Scientist: The target is an OmpA-like domain-containing protein from unclassified Candidatus Rokubacteria.

Target sequence: MENVQFESGRAEIQAKCADKIAKLAAWMNENRQVAIALDGHVDDTKANDNDPTLGGRRVSAVRGALIAAGIAPGRISAGTFGAREPVCRDATDECLALNRRVEVLGARP

Starting minibinder: MSVEEQYEELKKEYPDYKVSLMTDEEFYKKYGKYIEYEDENILLIITEDNKLIIALRVKENGKDYYFVFED

In silico complex, binder last:
């Protein structure tokens, strides 16, 4: 599943990501045995993204959107890694933006 | 910066949240059975009404304190 990305310092789900969340919810509705884990991440190289609550706030937004789309809360677990698990380590803005994310991980039976 | 000073700053920094300061005993009494995720510094709590609450653990003079963020 693709990651949900965020603007620096923000936890609101961007309009461009709404389709990803709707597709994930639809897929989970078709596959009711599936549970997922959401893991929040930040980019600690930017002062406005180096906020200890931000990873959790990003997860809360994605989880809330899935629940609003009809997914049972018990199918969604939550965690946050802060800046400890970067996907890109280059100093470019494009690379660092990839770290501002919620990862969607499937739990298989 | 003291725990109390951090608390006052966090209230200013997060005006859309109700920020609470709790001792270790107070925190676990209220939230211990609802912890969804816990590491050294950050806890995520899912309450019975399915809200996700964020708590930050800090240490002062060998004691743990918690800043709890409710929206």
């Amino acid at each position: 599943m693709e990651n949900v990305q965020f603007e620096s310092g923000r936890a609101e789900i961007q309009a461009k990501c709404a389709d990803k969340i709707a597709k994930l919810a639809a897929w989970m509705n078709e596959n009711r045995q599936v549970a997922i884990a959401l893991d929040g991440h930040v980019d600690d190289t930017k002062a406005n993204d180096n906020d200890p609550t931000l990873g959790g706030r990003r997860v809360s937004a994605v989880r809330g959107a899935l629940i609003a789309a009809g997914i049972a809360p018990g199918r969604i677990s939550a965690g946050t890694f802060g800046a400890r698990e970067p996907v890109c380590r280059d100093a470019t803005d494009e690379c660092l933006a990839l770290n501002r994310r919620v990862e969607v991980l499937g739990a298989r039976p | 910066m003291s725990v109390e000073e951090q608390y006052e700053e966090l209230k200013k920094e997060y005006p859309d949240y109700k920020v609470s300061l709790m001792t270790d005993e107070e925190f676990y009494k209220k939230y211990g059975k609802y912890i969804e995720y816990e590491d050294e510094n950050i806890l995520l709590i899912i309450t019975e009404d399915n809200k996700l609450i964020i708590a930050l653990r800090v240490k002062e003079n060998g004691k743990d304190y918690y800043f709890v963020f409710e929206d």

All structures and binding effects here are predicted, not measured.

Does Y37R+I54Q improve binding, or is it a liability?

Colleague: It's a predicted liability, so the starting design remains the parent sequence. Binder position 37 trades a hydrogen bond to target T80's backbone for one to A78's. Polar Q54 bonds to target T53's backbone but loses isoleucine's packing against R57.

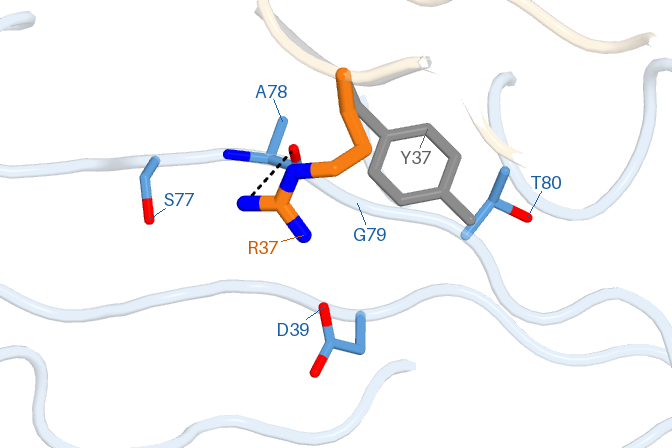
Y37R near target A78, G79 and T80, with the old side chain gray, the new one orange and target residues blue. Each close-up shows one of several predicted models, with close polar atoms joined by dashes; only those that persist from model to model count as bonds in the text.

Scientist: Weaker or stronger: the binder with Y14K+Y37R?

Colleague: Weaker, in the model. Binder Y14 hydrogen-bonds to target D51 and T53, whereas lysine only grazes D51 despite its complementary charge. Binder R37 again gives up target T80.

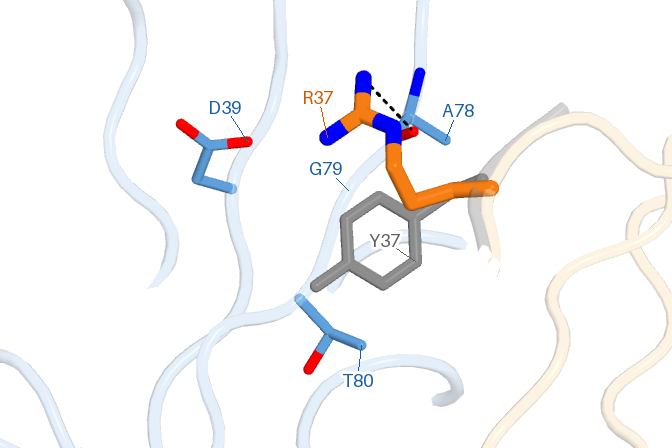
Y37R beside target D39, A78, G79 and T80.

Scientist: How does I46F+N50R compare with the parent sequence in affinity?

Colleague: It's predicted to fall far short. Binder I46 and N50 both contact target R63, but the mutant can't be placed reliably. A second arginine there might be repelled, though either swap could be responsible.

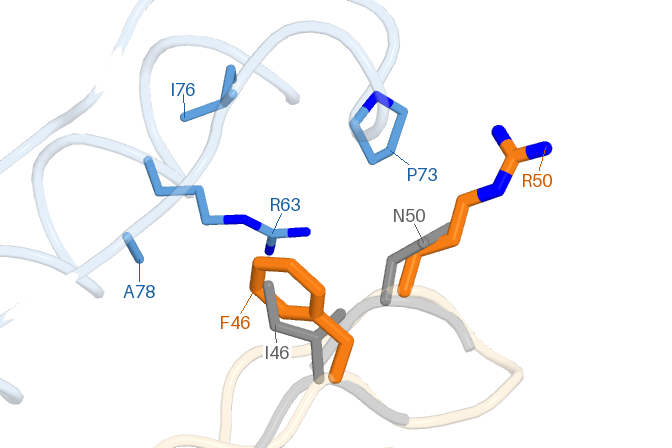
I46F+N50R near target R63, P73 and A78.

Scientist: Judge I54L+L56I: does binding drop?

Colleague: Yes, predicted binding drops sharply. Binder position 54 keeps target T53 but loses G56 and R57, while position 56 keeps only target P52. Both swaps preserve size and hydrophobicity, suggesting that branching matters against this helix.

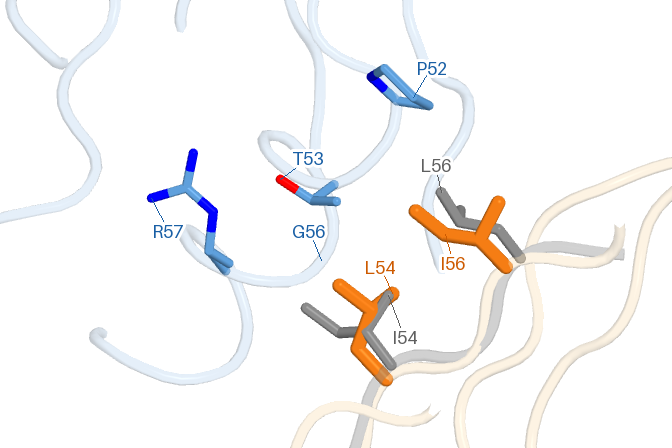
I54L+L56I with target P52, T53, G56 and R57.

Scientist: What happens if we go with E36I+I46Y?

Colleague: Computed binding gets much weaker. Binder E36 hydrogen-bonds to target A78's backbone, and binder I46 rests against target R63. The mutant has no dependable bound arrangement, so what replaces those contacts is unclear.

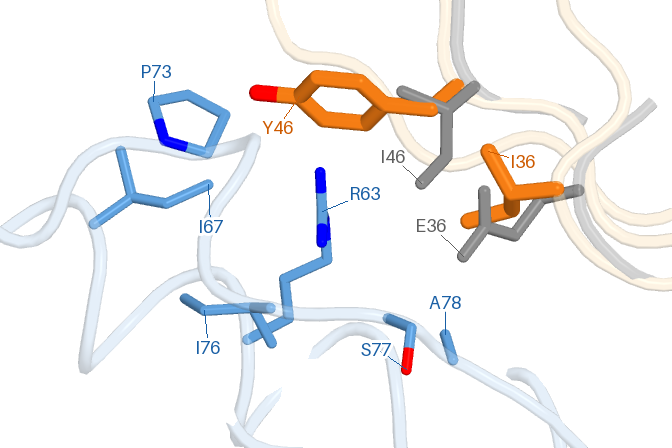
E36I+I46Y near target R63, S77 and A78.

Scientist: Should I worry that E36Y+N50W might wreck binding?

Colleague: Yes, it's predicted to worsen greatly. Binder E36 lies along target S77 and A78, and binder N50 beside target R63 and P73. Bulky rings may not fit, but the mutant's placement is too uncertain to tell.

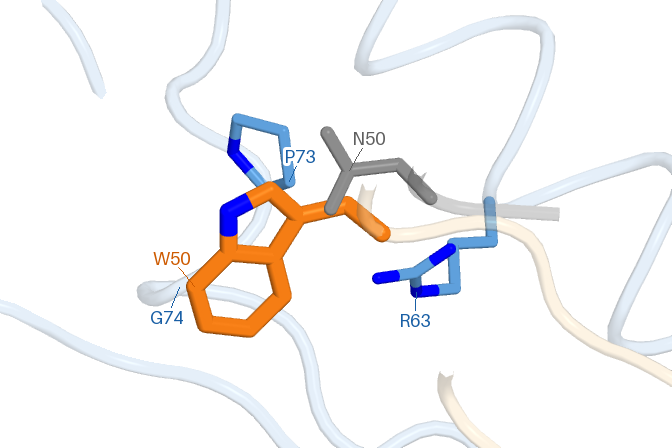
N50W beside target R63, P73 and G74.

Scientist: Is I46F+F69L an improvement or a liability?

Colleague: A predicted improvement, and it becomes the parent sequence. Where isoleucine touches only target R63, binder F46 spans target S60, R63 and A78, plausibly covering more surface between helix and strand. Binder L69 largely withdraws from target T53. Neither swap is tested alone.

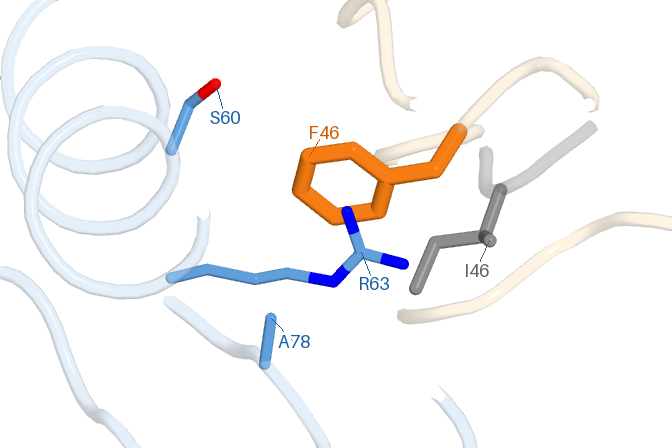
I46F with target S60, R63 and A78.

Scientist: Weaker or stronger with E36L+F46Y?

Colleague: Much weaker, by prediction, with no trustworthy pose. Leucine removes a polar side chain beside target A78, and tyrosine adds a hydroxyl to binder F46's packed ring. Burying that group without a partner could be costly.

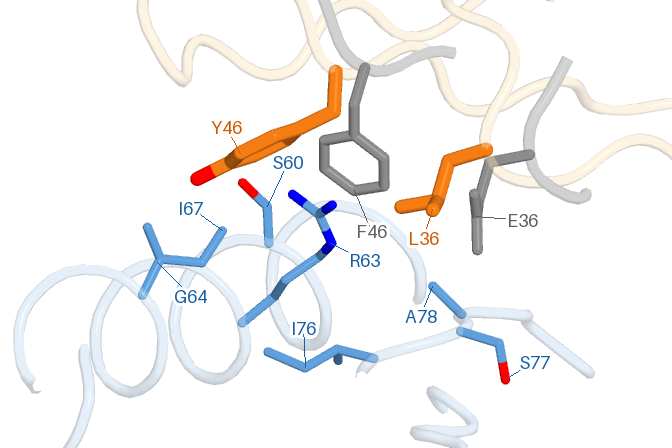
E36L+F46Y near target S60, R63 and A78.

Scientist: How does Y14A+F46Y measure up to the parent sequence?

Colleague: Its expected affinity falls far short. Alanine removes the ring and hydroxyl that meet target D51, and the complex is again uncertain. Every mutant with binder Y46 fares badly, which casts suspicion on it, although it always has a companion swap.

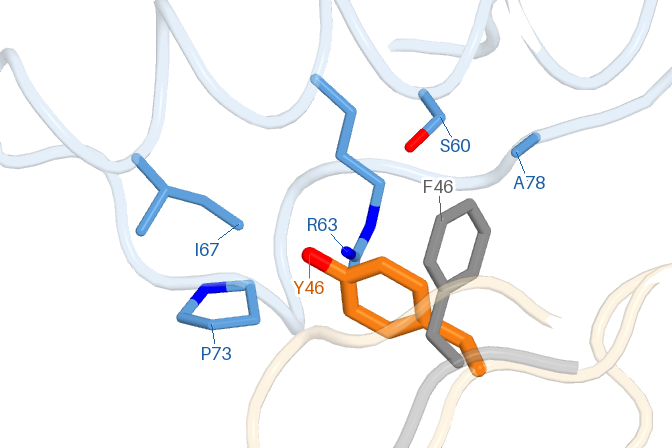
F46Y laid onto the parent's pose, near target S60, R63 and A78.

Scientist: Does binding drop with L52Q+L56I?

Colleague: Yes, steeply, in the model. Binder Q52 gains hydrogen bonds to target S60 and R63 but loses leucine's contact with R57, while binder N50 loses its own bond to target R63. Binder position 56 shifts from target P52 to T53. The new bonds apparently don't repay the disruption.

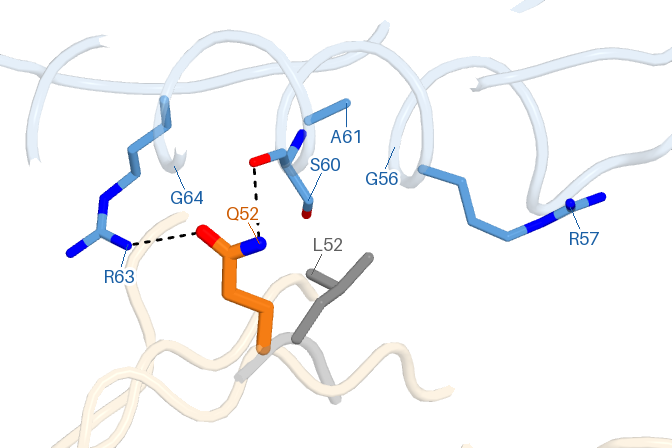
L52Q beside target R57, S60 and R63.

Scientist: What happens to binding with M22L+Y37R?

Colleague: It's predicted to improve, and both swaps carry forward. Binder R37 leaves tyrosine's contact with target T80, forming a salt bridge with target D39 and hydrogen bonds to L38 and S77. Binder E40 also pairs with target R84, while binder position 22 has no lasting contact either way. The earlier R37 mutants lack the D39 bridge, so context seems to matter.

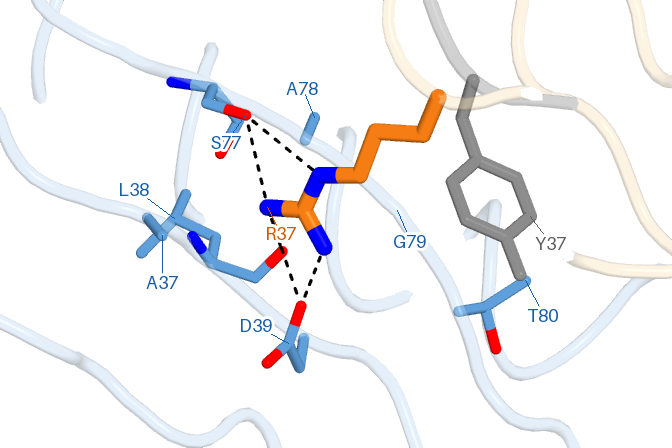
Y37R with target L38, D39, S77 and A78.

Scientist: I'm worried R37Y+L44F might wreck binding. Should I be?

Colleague: Yes, expect a large loss, with no reliable pose. Tyrosine can't keep the salt bridge to target D39. Binder L44 nestles against target G56, V59, G79 and T80, where phenylalanine may be too bulky.

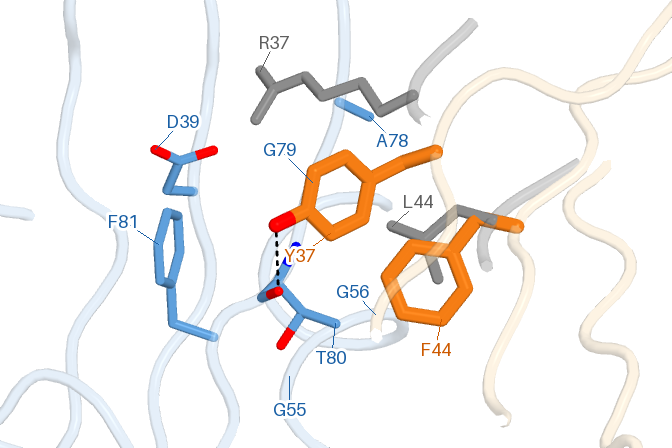
R37Y+L44F near target D39, G56, G79 and T80.

Scientist: Does Y17F+E40A help binding or hurt it?

Colleague: It hurts predicted binding badly. Alanine gives up binder E40's salt bridge to target R84 and its packing against F81. Binder position 17 loses its faint contact with target T53 and R57. Either swap could contribute.

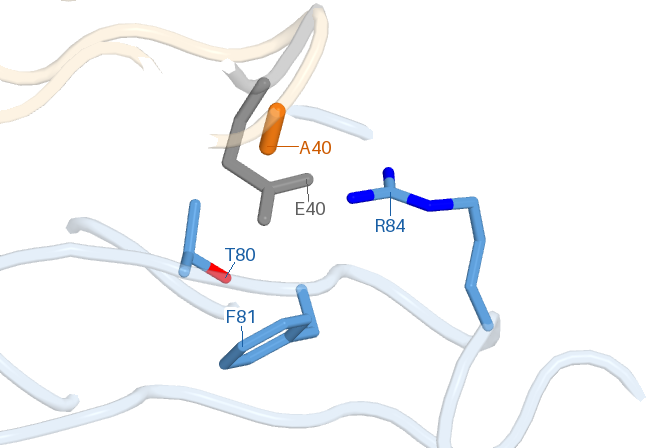
E40A beside target T80, F81 and R84.

Scientist: Weaker or stronger: E36V+R37K?

Colleague: Far weaker, as modelled. Neither new residue holds a target contact, and binder E40 loses target R84. Lysine keeps the charge, but perhaps can't replace the several hydrogen bonds made by arginine's broad tip.

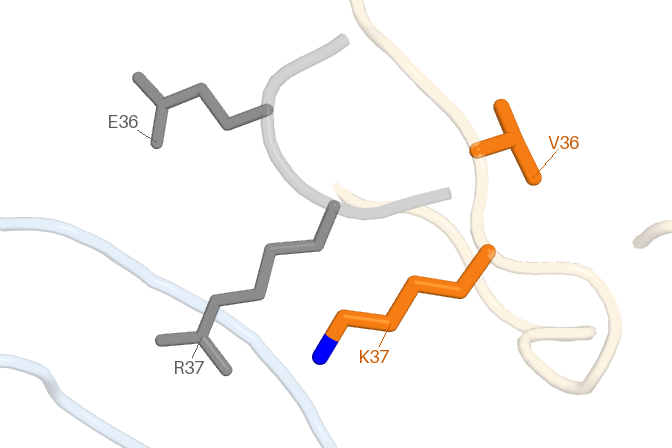
E36V+R37K with the old binder laid onto the new pose and no target residue close enough to draw.

Scientist: How does R37W+I54V compare with the parent sequence?

Colleague: It falls short in predicted affinity. Binder W37 lies across target A78, G79 and T80, but arginine's salt bridge and hydrogen bonds disappear. Binder V54 still touches target T53, as isoleucine does.

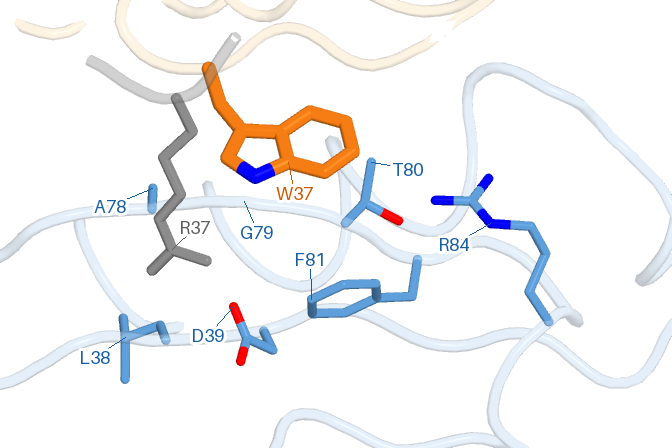
R37W near target D39, A78, G79 and T80.

Scientist: Judge E40P+Y66F: does binding drop?

Colleague: No, predicted binding climbs, giving a new parent sequence. Proline forfeits binder E40's salt bridge to target R84, but binder D39 takes it over and binder N41 adds a hydrogen bond. Proline may steady that loop. Binder position 66 has no steady target contact before or after, though an indirect contribution remains possible.

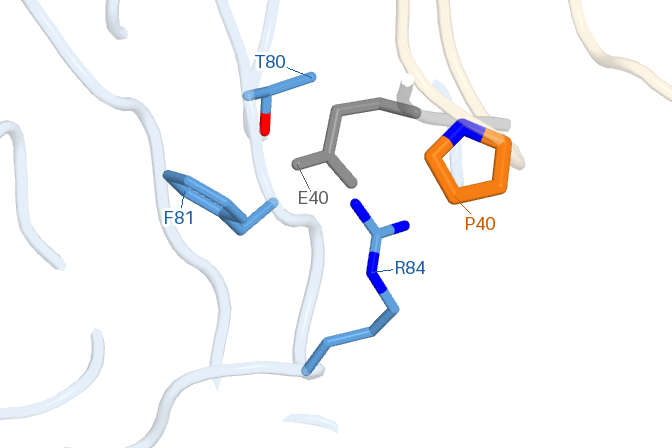
E40P beside target T80, F81 and R84.

Scientist: What if we go with Y14R+P40Y?

Colleague: Modelled binding gets weaker. Binder R14 trades tyrosine's packing for a salt bridge to target D51, but sits near the target's positive R57. Binder Y40 reaches target F81, while binder D39 and N41 release target R84.

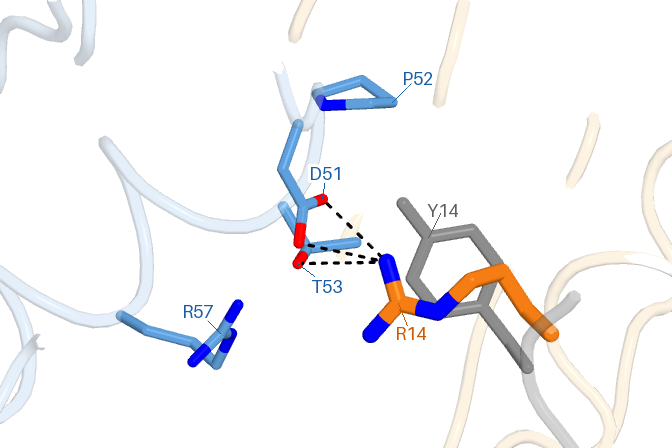
Y14R with target D51, P52, T53 and R57.

Scientist: Should I worry about R37Q+L69I?

Colleague: Yes, binding is predicted to worsen greatly. Neutral Q37 on the binder loses the bridge to target D39 and bonds to T80's backbone instead. Binder N41 loses target R84, while binder position 69 still only brushes target T53.

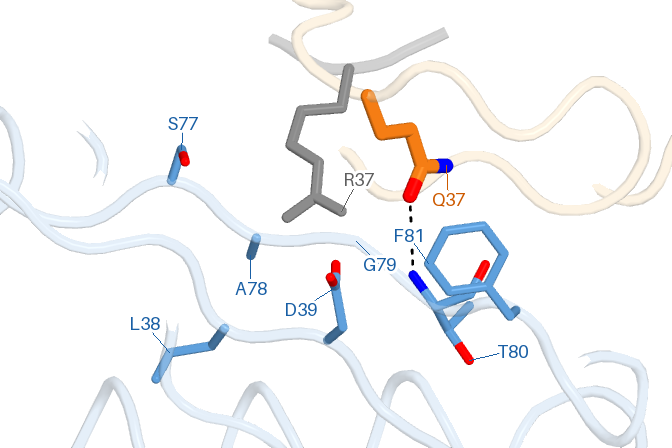
R37Q near target D39, G79 and T80.

Scientist: Which design comes out best overall?

Colleague: The one with M22L+Y37R+E40P+I46F+Y66F+F69L. It is predicted to bind far better than the start, with a confidently modelled interface.

Its sequence: MSVEEQYEELKKEYPDYKVSLLTDEEFYKKYGKYIEREDPNILLIFTEDNKLIIALRVKENGKDYFFVLED

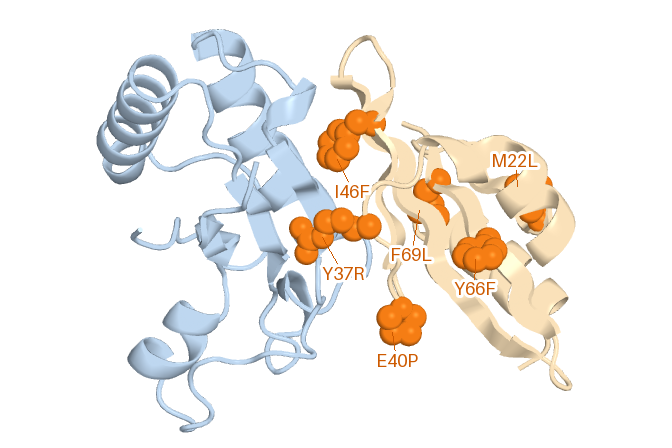
The final complex, with the target pale blue, the binder pale orange and side chains that differ from the start as orange spheres.

Scientist: What does this target want from a binder?

Colleague: The predictions favor a closely fitted hydrophobic sheet. Binder I42, L44 and F46 cover target T80, G79, A78 and the neighboring helix, while binder L52, I54 and L56 follow the target from S60 back to P52.

Around that sheet, they favor specific polar partners: binder Y14 for target D51, binder R37 for target D39 and the L38 backbone, and binder N50 for target R63. Binder D39 and N41, flanking P40, hold target R84.

Because the swaps come in pairs, lessons about single positions are inferences. Still, the predictions argue against tyrosine at binder position 46, extra bulk at 44 or 50, polar or reshaped side chains at 52, 54 and 56, and replacing Y14 or R37, even with a residue whose charge looks suitable.